User: The target is a DUF4259 domain-containing protein from Acaryochloris: MGAWGYGNFENDDAMDWVADLEGYSDDGMIIDTLNTIIDQADDYPEAPECSGAVVAAEAVAALLGEPHEDCPDEIDAWVEERTSPSATLVAKARQAVEVIMSNSELKDLWQESEDFEAWQSSLEDLLTRLPY

The starting binder is a nanobody, numbered sequentially along its chain: QVQLQESGGGLVQAGGSLRLSCVASGRTFSKDEMVWFRQAPGKERKFVAAIMDDDTIYAESVKGRFTISRDNAKNTVHLQMNSLKPEDTAVYYCHSRSASGRYEYWGKGTQVTVSS

Modelled complex:
Amino acid sequence: MGAWGYGNFENDDAMDWVADLEGYSDDGMIIDTLNTIIDQADDYPEAPECSGAVVAAEAVAALLGEPHEDCPDEIDAWVEERTSPSATLVAKARQAVEVIMSNSELKDLWQESEDFEAWQSSLEDLLTRLPY
Amino acid sequence: QVQLQESGGGLVQAGGSLRLSCVASGRTFSKDEMVWFRQAPGKERKFVAAIMDDDTIYAESVKGRFTISRDNAKNTVHLQMNSLKPEDTAVYYCHSRSASGRYEYWGKGTQVTVSS
């Protein structure tokens, strides 16, 4: 799968997700993406779905006014016209990220690399931007 | 005037149960997201559980022990708390958020104390 860094936006699945978000006027895509991971928490979520869910959680952080410094302009534009996220949406974002960090194909793939700790740190940073 | 009023808190031994209620008045809350938060002394307020329509979500620390439910006919939301632990000790707050996100309301809170 196409990745060029450990950053949450540095892979093809992430950027495909960002492109698809532009077509949505509500948070339905974010909810569905996060639910895909939460519903599979005991079933070893696959890396493409995990990569999309990390970006969905980054979009929630951006809705809270805490975007990552590398957040794509497309997400910033999408967020600009929207209200703050519900407590439910923030809770789903946190839980999806926690699943990805503990039991996922994405975690296991990064665990095989020199960048595992950097990858973990990027997700821990994301969790600090999703308080509830 | 719109109000949320919590009840059902109190002192209970570890392993025990309590049922919190939050009665809403002044408007219909059937379309709102309803949330329980809790705040332990000296700590930040933390998410416990939420319900919107029939969709529920729980903080990991309470999953399997707490159940949120709503009774739209009585404009009331409940939190059934089982297998209580001393770390569940906190003031529990009911919160509502309108479907539009424009209107949010907080209750005054109800104290739950779990003794070891």

Reply: Every structure and effect here is predicted, and none rests on measured binding.

User: Suppose Ala50→Arg/Asp55→Pro/Tyr58→Phe were present. Would this nanobody become a poorer binder of the target?

Reply: Yes, it is predicted to be a far poorer one. In the starting binder's CDR2, Ala50 grazes target Thr88, Asp55 forms a salt bridge with target Lys92, and the Tyr58 backbone hydrogen-bonds to target Gln95. The mutant has no reliable pose. Arginine may crowd the interface and proline cannot form the salt bridge, but the effects cannot be separated. The starting design remains the running best.

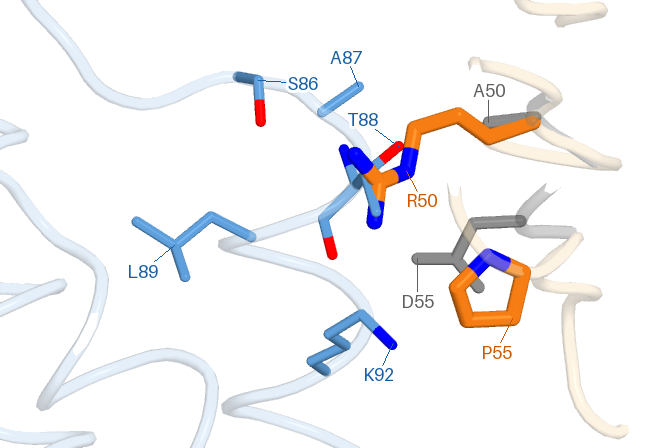
Asp55→Pro and Ala50→Arg are laid onto the earlier pose near target Ala87, Thr88 and Lys92, with old side chains gray, new ones orange and target residues blue. In every panel, a dashed line is a polar contact in that particular model; only those that persist from model to model count as bonds in the text.

User: After Thr28→Asp, how well does this binder bind?

Reply: Probably about as well as before. This CDR1 position makes no lasting contact with the target as either threonine or aspartate, so the edit is not kept.

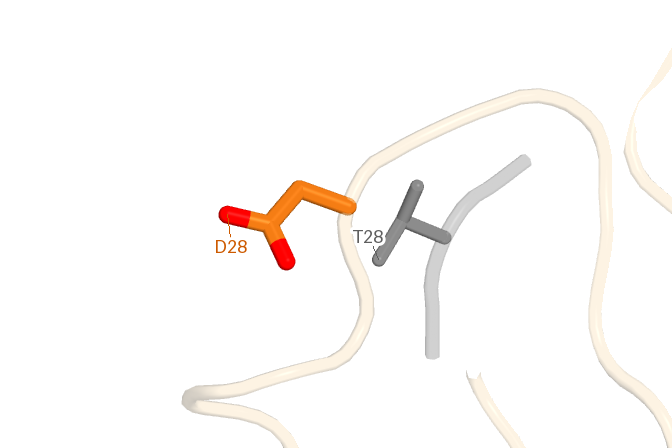
Thr28→Asp is shown with no target residue close enough to draw.

User: Does the Thr28→Asp/Ser98→Asp mutant bind less or more avidly than the running best?

Reply: More avidly, by prediction, and it becomes the running best. Neither position 28 nor position 98, in CDR3, holds a steady contact before or after, so the contacts do not explain the gain. Since Thr28→Asp alone is neutral, Ser98→Asp probably matters, by itself or in combination.

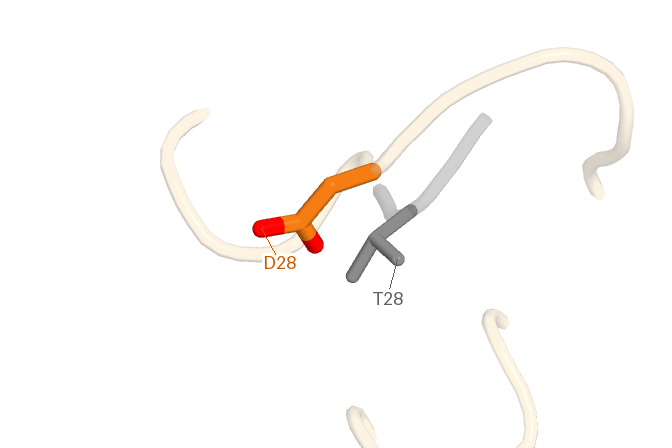
The Thr28→Asp edit of this pair appears without any nearby target residue.

User: Would you expect Asp55→Pro/Ser100→Gly to destabilise the complex?

Reply: Yes, the complex is likely destabilised. Proline gives up the salt bridge to target Lys92. In CDR3, Ser100 only brushes target Thr83, whereas Gly100 hydrogen-bonds to it through the backbone, and binder Phe37 gains contact with target Tyr132. These gains apparently fall short of the pair's cost, and neither edit is kept.

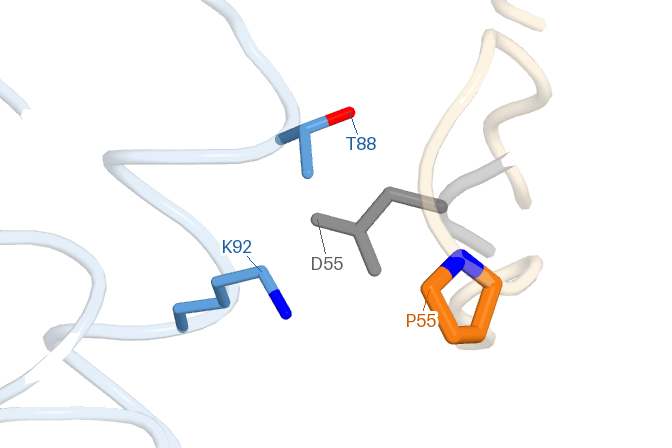
Asp55→Pro is shown beside target Thr88 and Lys92.

User: True or false: Asp55→Arg/Ile57→Asn/Arg97→Gly strengthens binding.

Reply: False; predicted binding gets far weaker, with no dependable pose. Besides the Asp55 salt bridge, the running best has Ile57 of CDR2 lying against target Thr88, Ala91, Lys92 and Gln95. Its Arg97, in CDR3, hydrogen-bonds to the backbone of target Ser84 and rests on Ser86. Reversing a charge, making a hydrophobic contact polar and removing a long side chain could each hurt. All are discarded.

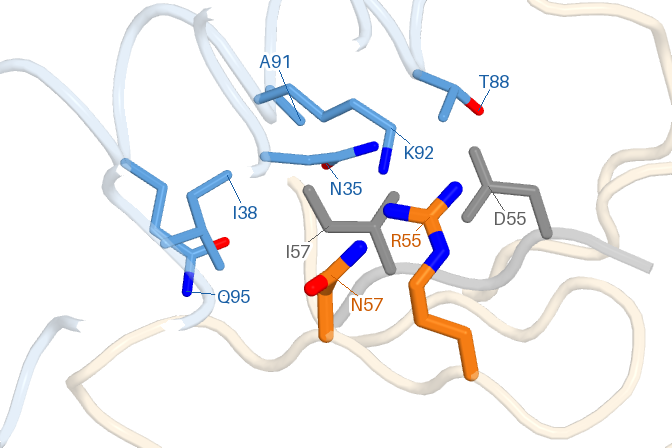
Ile57→Asn and Asp55→Arg appear with target residues including Thr88, Ala91, Lys92 and Gln95.

User: Suppose Arg97→Glu were introduced. What would happen to binding?

Reply: It would probably weaken greatly, so Arg97 stays. This edit alone leaves the binder without a convincing placement. Arginine can donate a hydrogen bond to the backbone carbonyl of target Ser84, while the shorter, negative glutamate cannot, and may also be repelled by this acidic target.

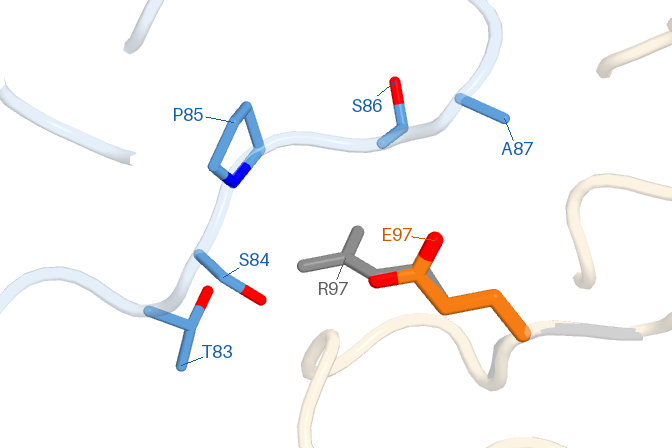
Arg97→Glu is laid onto the earlier pose beside target Thr83 through Ala87.

User: Suppose Glu104→Leu were present. Would this become a poorer binder?

Reply: No, it is predicted to be about as good as before. Neither side chain at this CDR3 position engages the target steadily, which may be why losing the charge matters little. Glu104 stays.

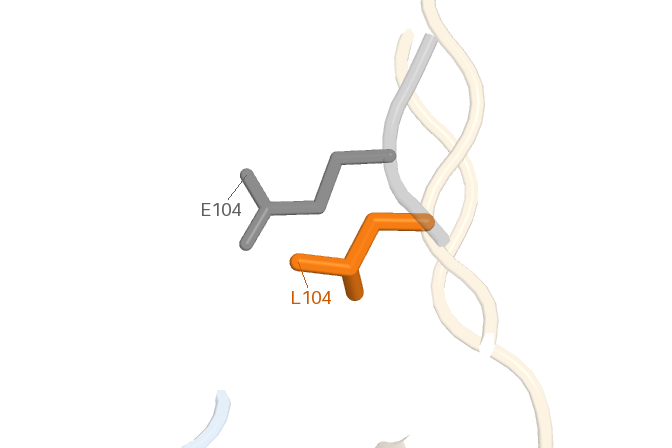
Glu104→Leu is shown with no target residue in drawing range.

User: After Arg102→Leu, how well does the binder bind?

Reply: Probably about as well as before. Arg102, in CDR3, has no stable contact, while leucine settles against target Thr83. That added packing on a target loop seems to bring little by itself, and the running best is unchanged.

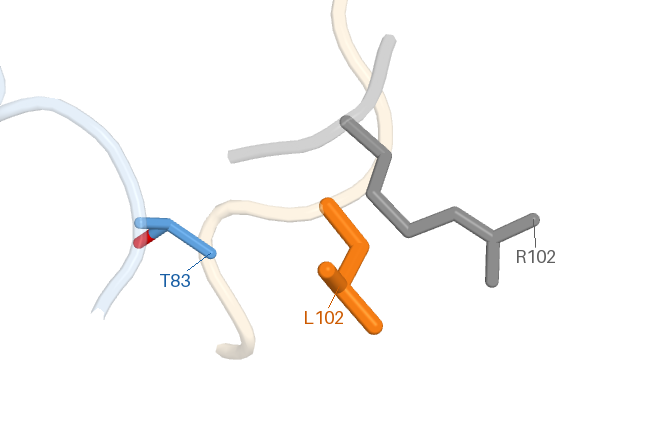
Arg102→Leu is shown next to target Thr83.

User: Does the Ile57→Met/Arg97→Glu mutant bind less or more avidly than the running best?

Reply: Far less avidly, according to the prediction, and it is dropped. The edits replace the isoleucine on the target helix and the arginine bonded to target Ser84, and no trustworthy pose emerges. Arg97→Glu is very damaging alone, so this says little about methionine at 57.

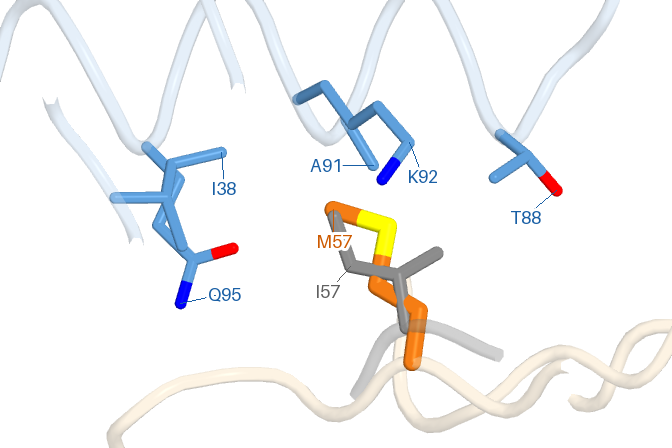
Ile57→Met appears among target Ile38, Thr88, Ala91, Lys92 and Gln95.

User: Would you expect Asp53→Gly to destabilise the complex?

Reply: No, its stability likely stays the same. Although position 53 lies in CDR2, neither aspartate nor glycine keeps in touch with the target. The edit is not carried forward.

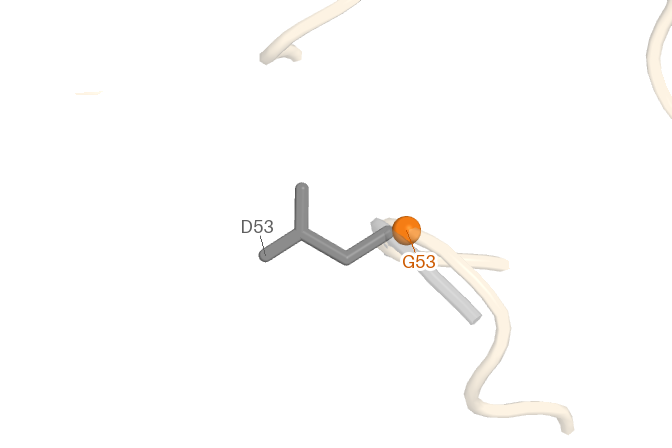
Asp53→Gly is shown with no target residue near enough to include.

User: True or false: Val35→Pro/Arg97→Lys/Ser100→Lys strengthens binding.

Reply: False; binding is predicted to weaken. In CDR1, Pro35 touches target Ala87 as valine does, and binder Phe37 picks up target Tyr132. However, Lys97 loses arginine's hold on target Ser84 and Ser86, and Lys100 loses the faint contact with target Thr83. Positive charge alone may be insufficient at 97, though that edit is not isolated. The mutant is set aside.

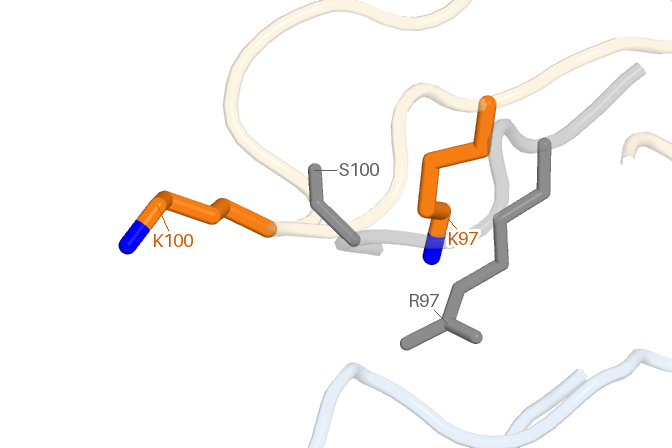
Arg97→Lys and Ser100→Lys are shown with the old binder laid onto the new pose and no target residue close enough to draw.

User: Suppose Ala59→Leu were introduced. What would happen to binding?

Reply: It would likely improve. Ala59, in CDR2, only skims target Gln95, whereas leucine reaches target Tyr132, and binder framework residue Lys46 now leans on that tyrosine too. A larger hydrophobic side chain plausibly helps cover the aromatic ring. Leu59 joins Asp28 and Asp98 in the running best.

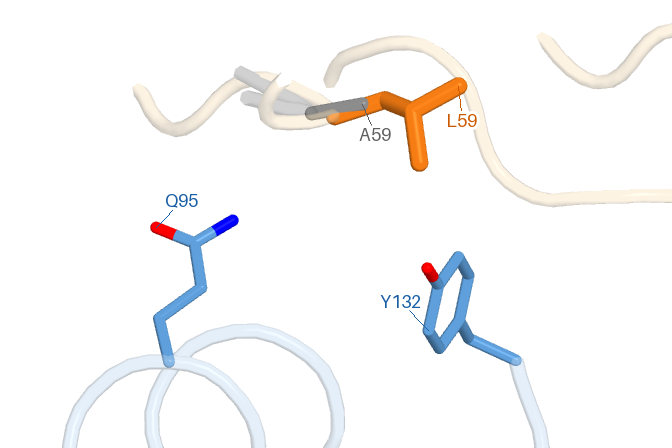
Ala59→Leu is shown with target Gln95 and Tyr132.

User: Suppose Gly101→Leu were present. Would this become a poorer binder?

Reply: Yes, a far poorer one is predicted. Gly101, in CDR3, lightly touches target Thr83, and leucine adds only glancing contact with target Ser84 and Ser86. Binder Arg97 shifts its hydrogen bond from the backbone of target Ser84 to that of Pro85, and binder Leu59 loses target Tyr132. Glycine's small size or flexibility may let the loop sit favorably, and it is retained.

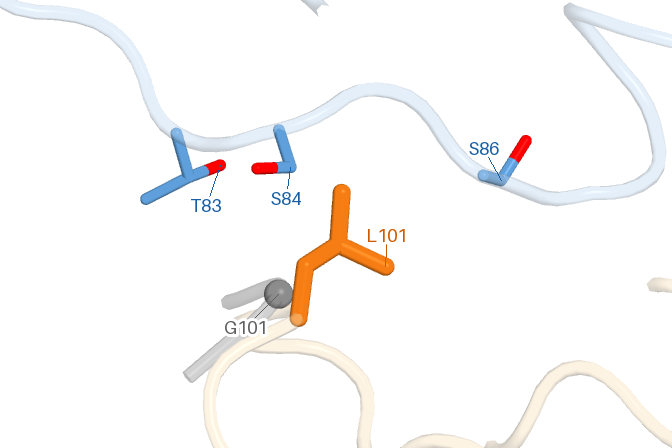
Gly101→Leu appears beside target Thr83, Ser84 and Ser86.

User: After Glu33→Met, how well does the binder bind?

Reply: Probably far less well, and its pose becomes uncertain. Glu33, in CDR1, sits against target Ser86 and Ala87 and hydrogen-bonds to the backbone of Ala87 and Thr88, as well as the Thr88 side chain. A carboxylate suits the exposed amide groups at the start of a helix, and methionine presumably cannot replace it. Glu33 stays.

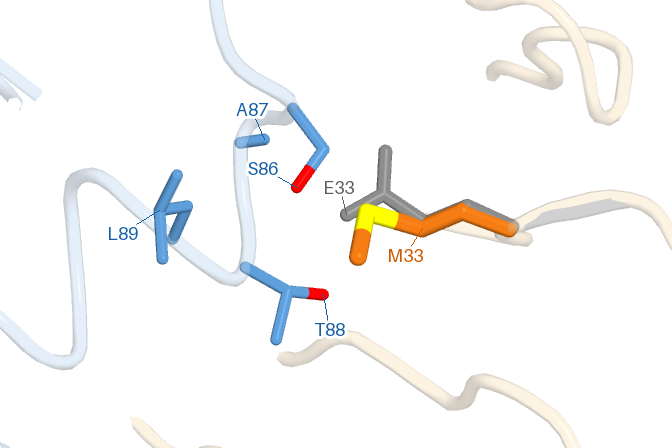
Glu33→Met is laid onto the earlier pose near target Ser86 through Leu89.

User: Does the Ile57→Thr/Leu59→Tyr/Arg97→Leu mutant bind less or more avidly than the running best?

Reply: Far less avidly, as modelled. Of isoleucine's contacts, Thr57 keeps only target Thr88. Tyr59 leaves target Tyr132 to lie on Gln95 and hydrogen-bond to Glu98 of the target. Leu97 still touches target Ser86 but cannot make arginine's hydrogen bonds, here to Thr83 and Ser84. Binder Lys46, Asp55 and Tyr58 also lose their partners, although Phe37 gains target Tyr132. The losses are too widespread to pin on one edit, and none is kept.

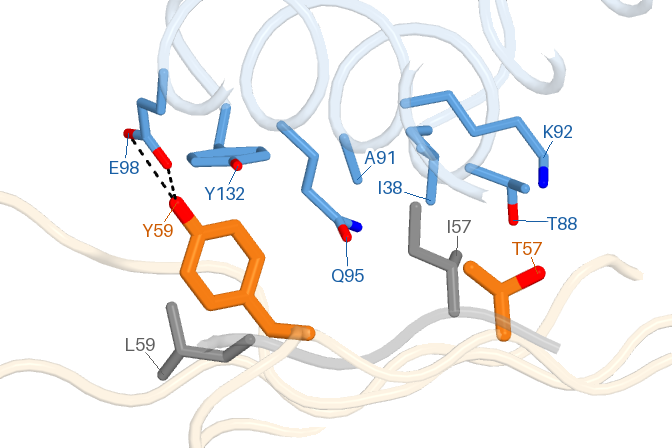
Ile57→Thr and Leu59→Tyr appear with target residues including Thr88, Gln95, Glu98 and Tyr132.

User: Would you expect Ala50→Val/Ile57→Val to destabilise the complex?

Reply: Yes, it is likely destabilised. Val50 meets target Thr88 more fully than alanine does, but Val57 loses Thr88 and Gln95 while keeping Ala91 and Lys92. Binder Lys46 and Leu59 come away from target Tyr132, and framework Phe47 from target Ala87. These small size changes may together alter how the binder sits, and the running best stands.

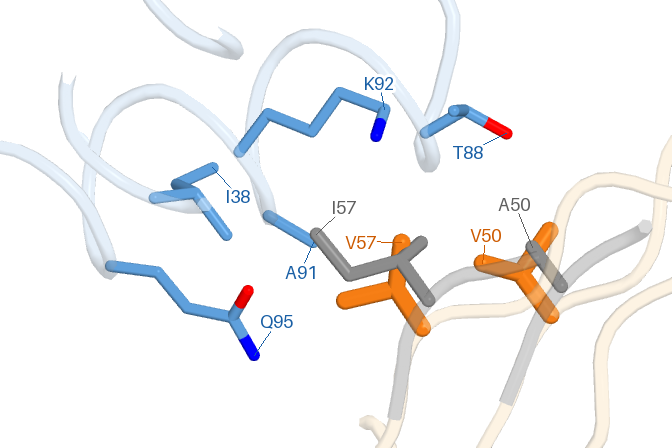
Ile57→Val and Ala50→Val are shown with target Ile38, Thr88, Ala91, Lys92 and Gln95.

User: True or false: Glu33→Gly/Tyr58→Asn strengthens binding.

Reply: False; computed binding gets far weaker, with no settled pose. Glycine removes the carboxylate that holds target Ala87 and Thr88. Binder Tyr58 bonds to target Gln95 through its backbone, which asparagine could in principle preserve. Given Glu33→Met, position 33 is the likelier cause, though unproven. Both edits are dropped.

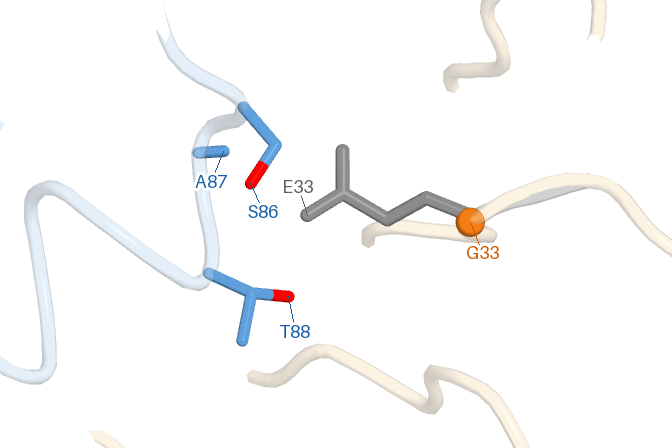
Glu33→Gly is laid onto the earlier pose beside target Ser86, Ala87 and Thr88.

User: Suppose Asp55→Pro/Ser100→Gly/Arg102→Leu were introduced. What would happen to binding?

Reply: It would likely improve, and this mutant becomes the running best. Pro55 forfeits the salt bridge to target Lys92, but neighboring binder Thr56 now nestles against target Thr88 and hydrogen-bonds to it. Gly100 grazes target Thr83 as serine does, and Leu102 now does so too. Binder Glu33 loses its contact with target Ser86, and binder Phe47 and Leu59 lose target Tyr132.

Before Leu59 is present, Asp55→Pro/Ser100→Gly is unfavorable and Arg102→Leu neutral, so the benefit seems to depend on the combination or the background. The Thr56 bond may contribute, but the contacts do not fully explain the gain.

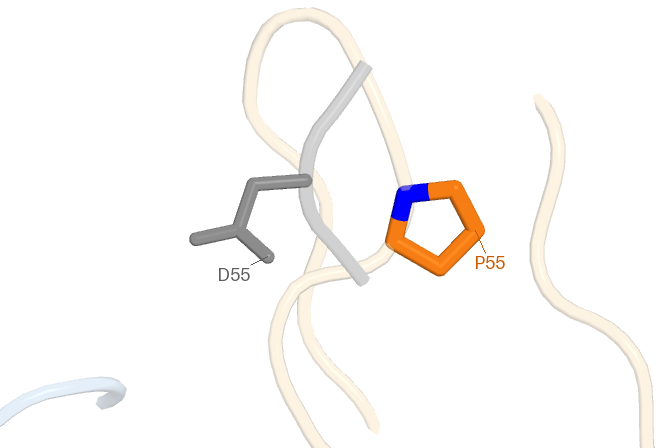
Asp55→Pro is shown with the old binder laid onto the new pose and no target residue within drawing range.

User: Which design is best overall?

Reply: The one carrying Thr28→Asp/Asp55→Pro/Ala59→Leu/Ser98→Asp/Ser100→Gly/Arg102→Leu. It is predicted to bind far better than the start, with a confidently modelled interface.

Its sequence is: QVQLQESGGGLVQAGGSLRLSCVASGRDFSKDEMVWFRQAPGKERKFVAAIMDDPTIYLESVKGRFTISRDNAKNTVHLQMNSLKPEDTAVYYCHSRDAGGLYEYWGKGTQVTVSS

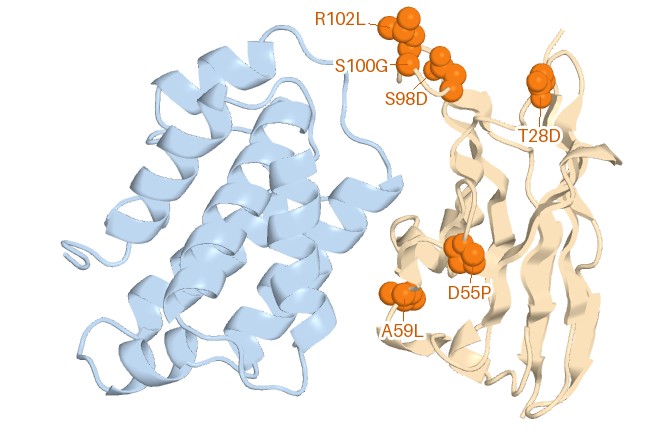
The whole final complex has the target in pale blue, the binder in pale orange and the side chains that differ from the start as orange spheres.

User: What does this target want from a binder?

Reply: The predictions favor polar anchors where the target's loop runs into its helix: a glutamate at binder position 33 for target Ala87 and Thr88, and an arginine at 97 for the backbone of target Ser84. Along the helix, they favor hydrophobic isoleucine at 57, spanning target Thr88 to Gln95, although its replacements all come with other edits. Binder Val35, Phe37 and Phe47 add nonpolar cover around target Ala87, while binder Thr56 and the Tyr58 backbone supply hydrogen bonds and Lys46 rests on target Tyr132.

They also favor leucine over alanine at 59, Asp98 alongside Asp28, and Pro55, Gly100 and Leu102 as a set. The salt bridge to target Lys92 is dispensable in that setting. They argue against replacing Glu33 or Arg97, against putting a bulky residue in place of Gly101 and, less directly, against shortening Ile57 or making it polar.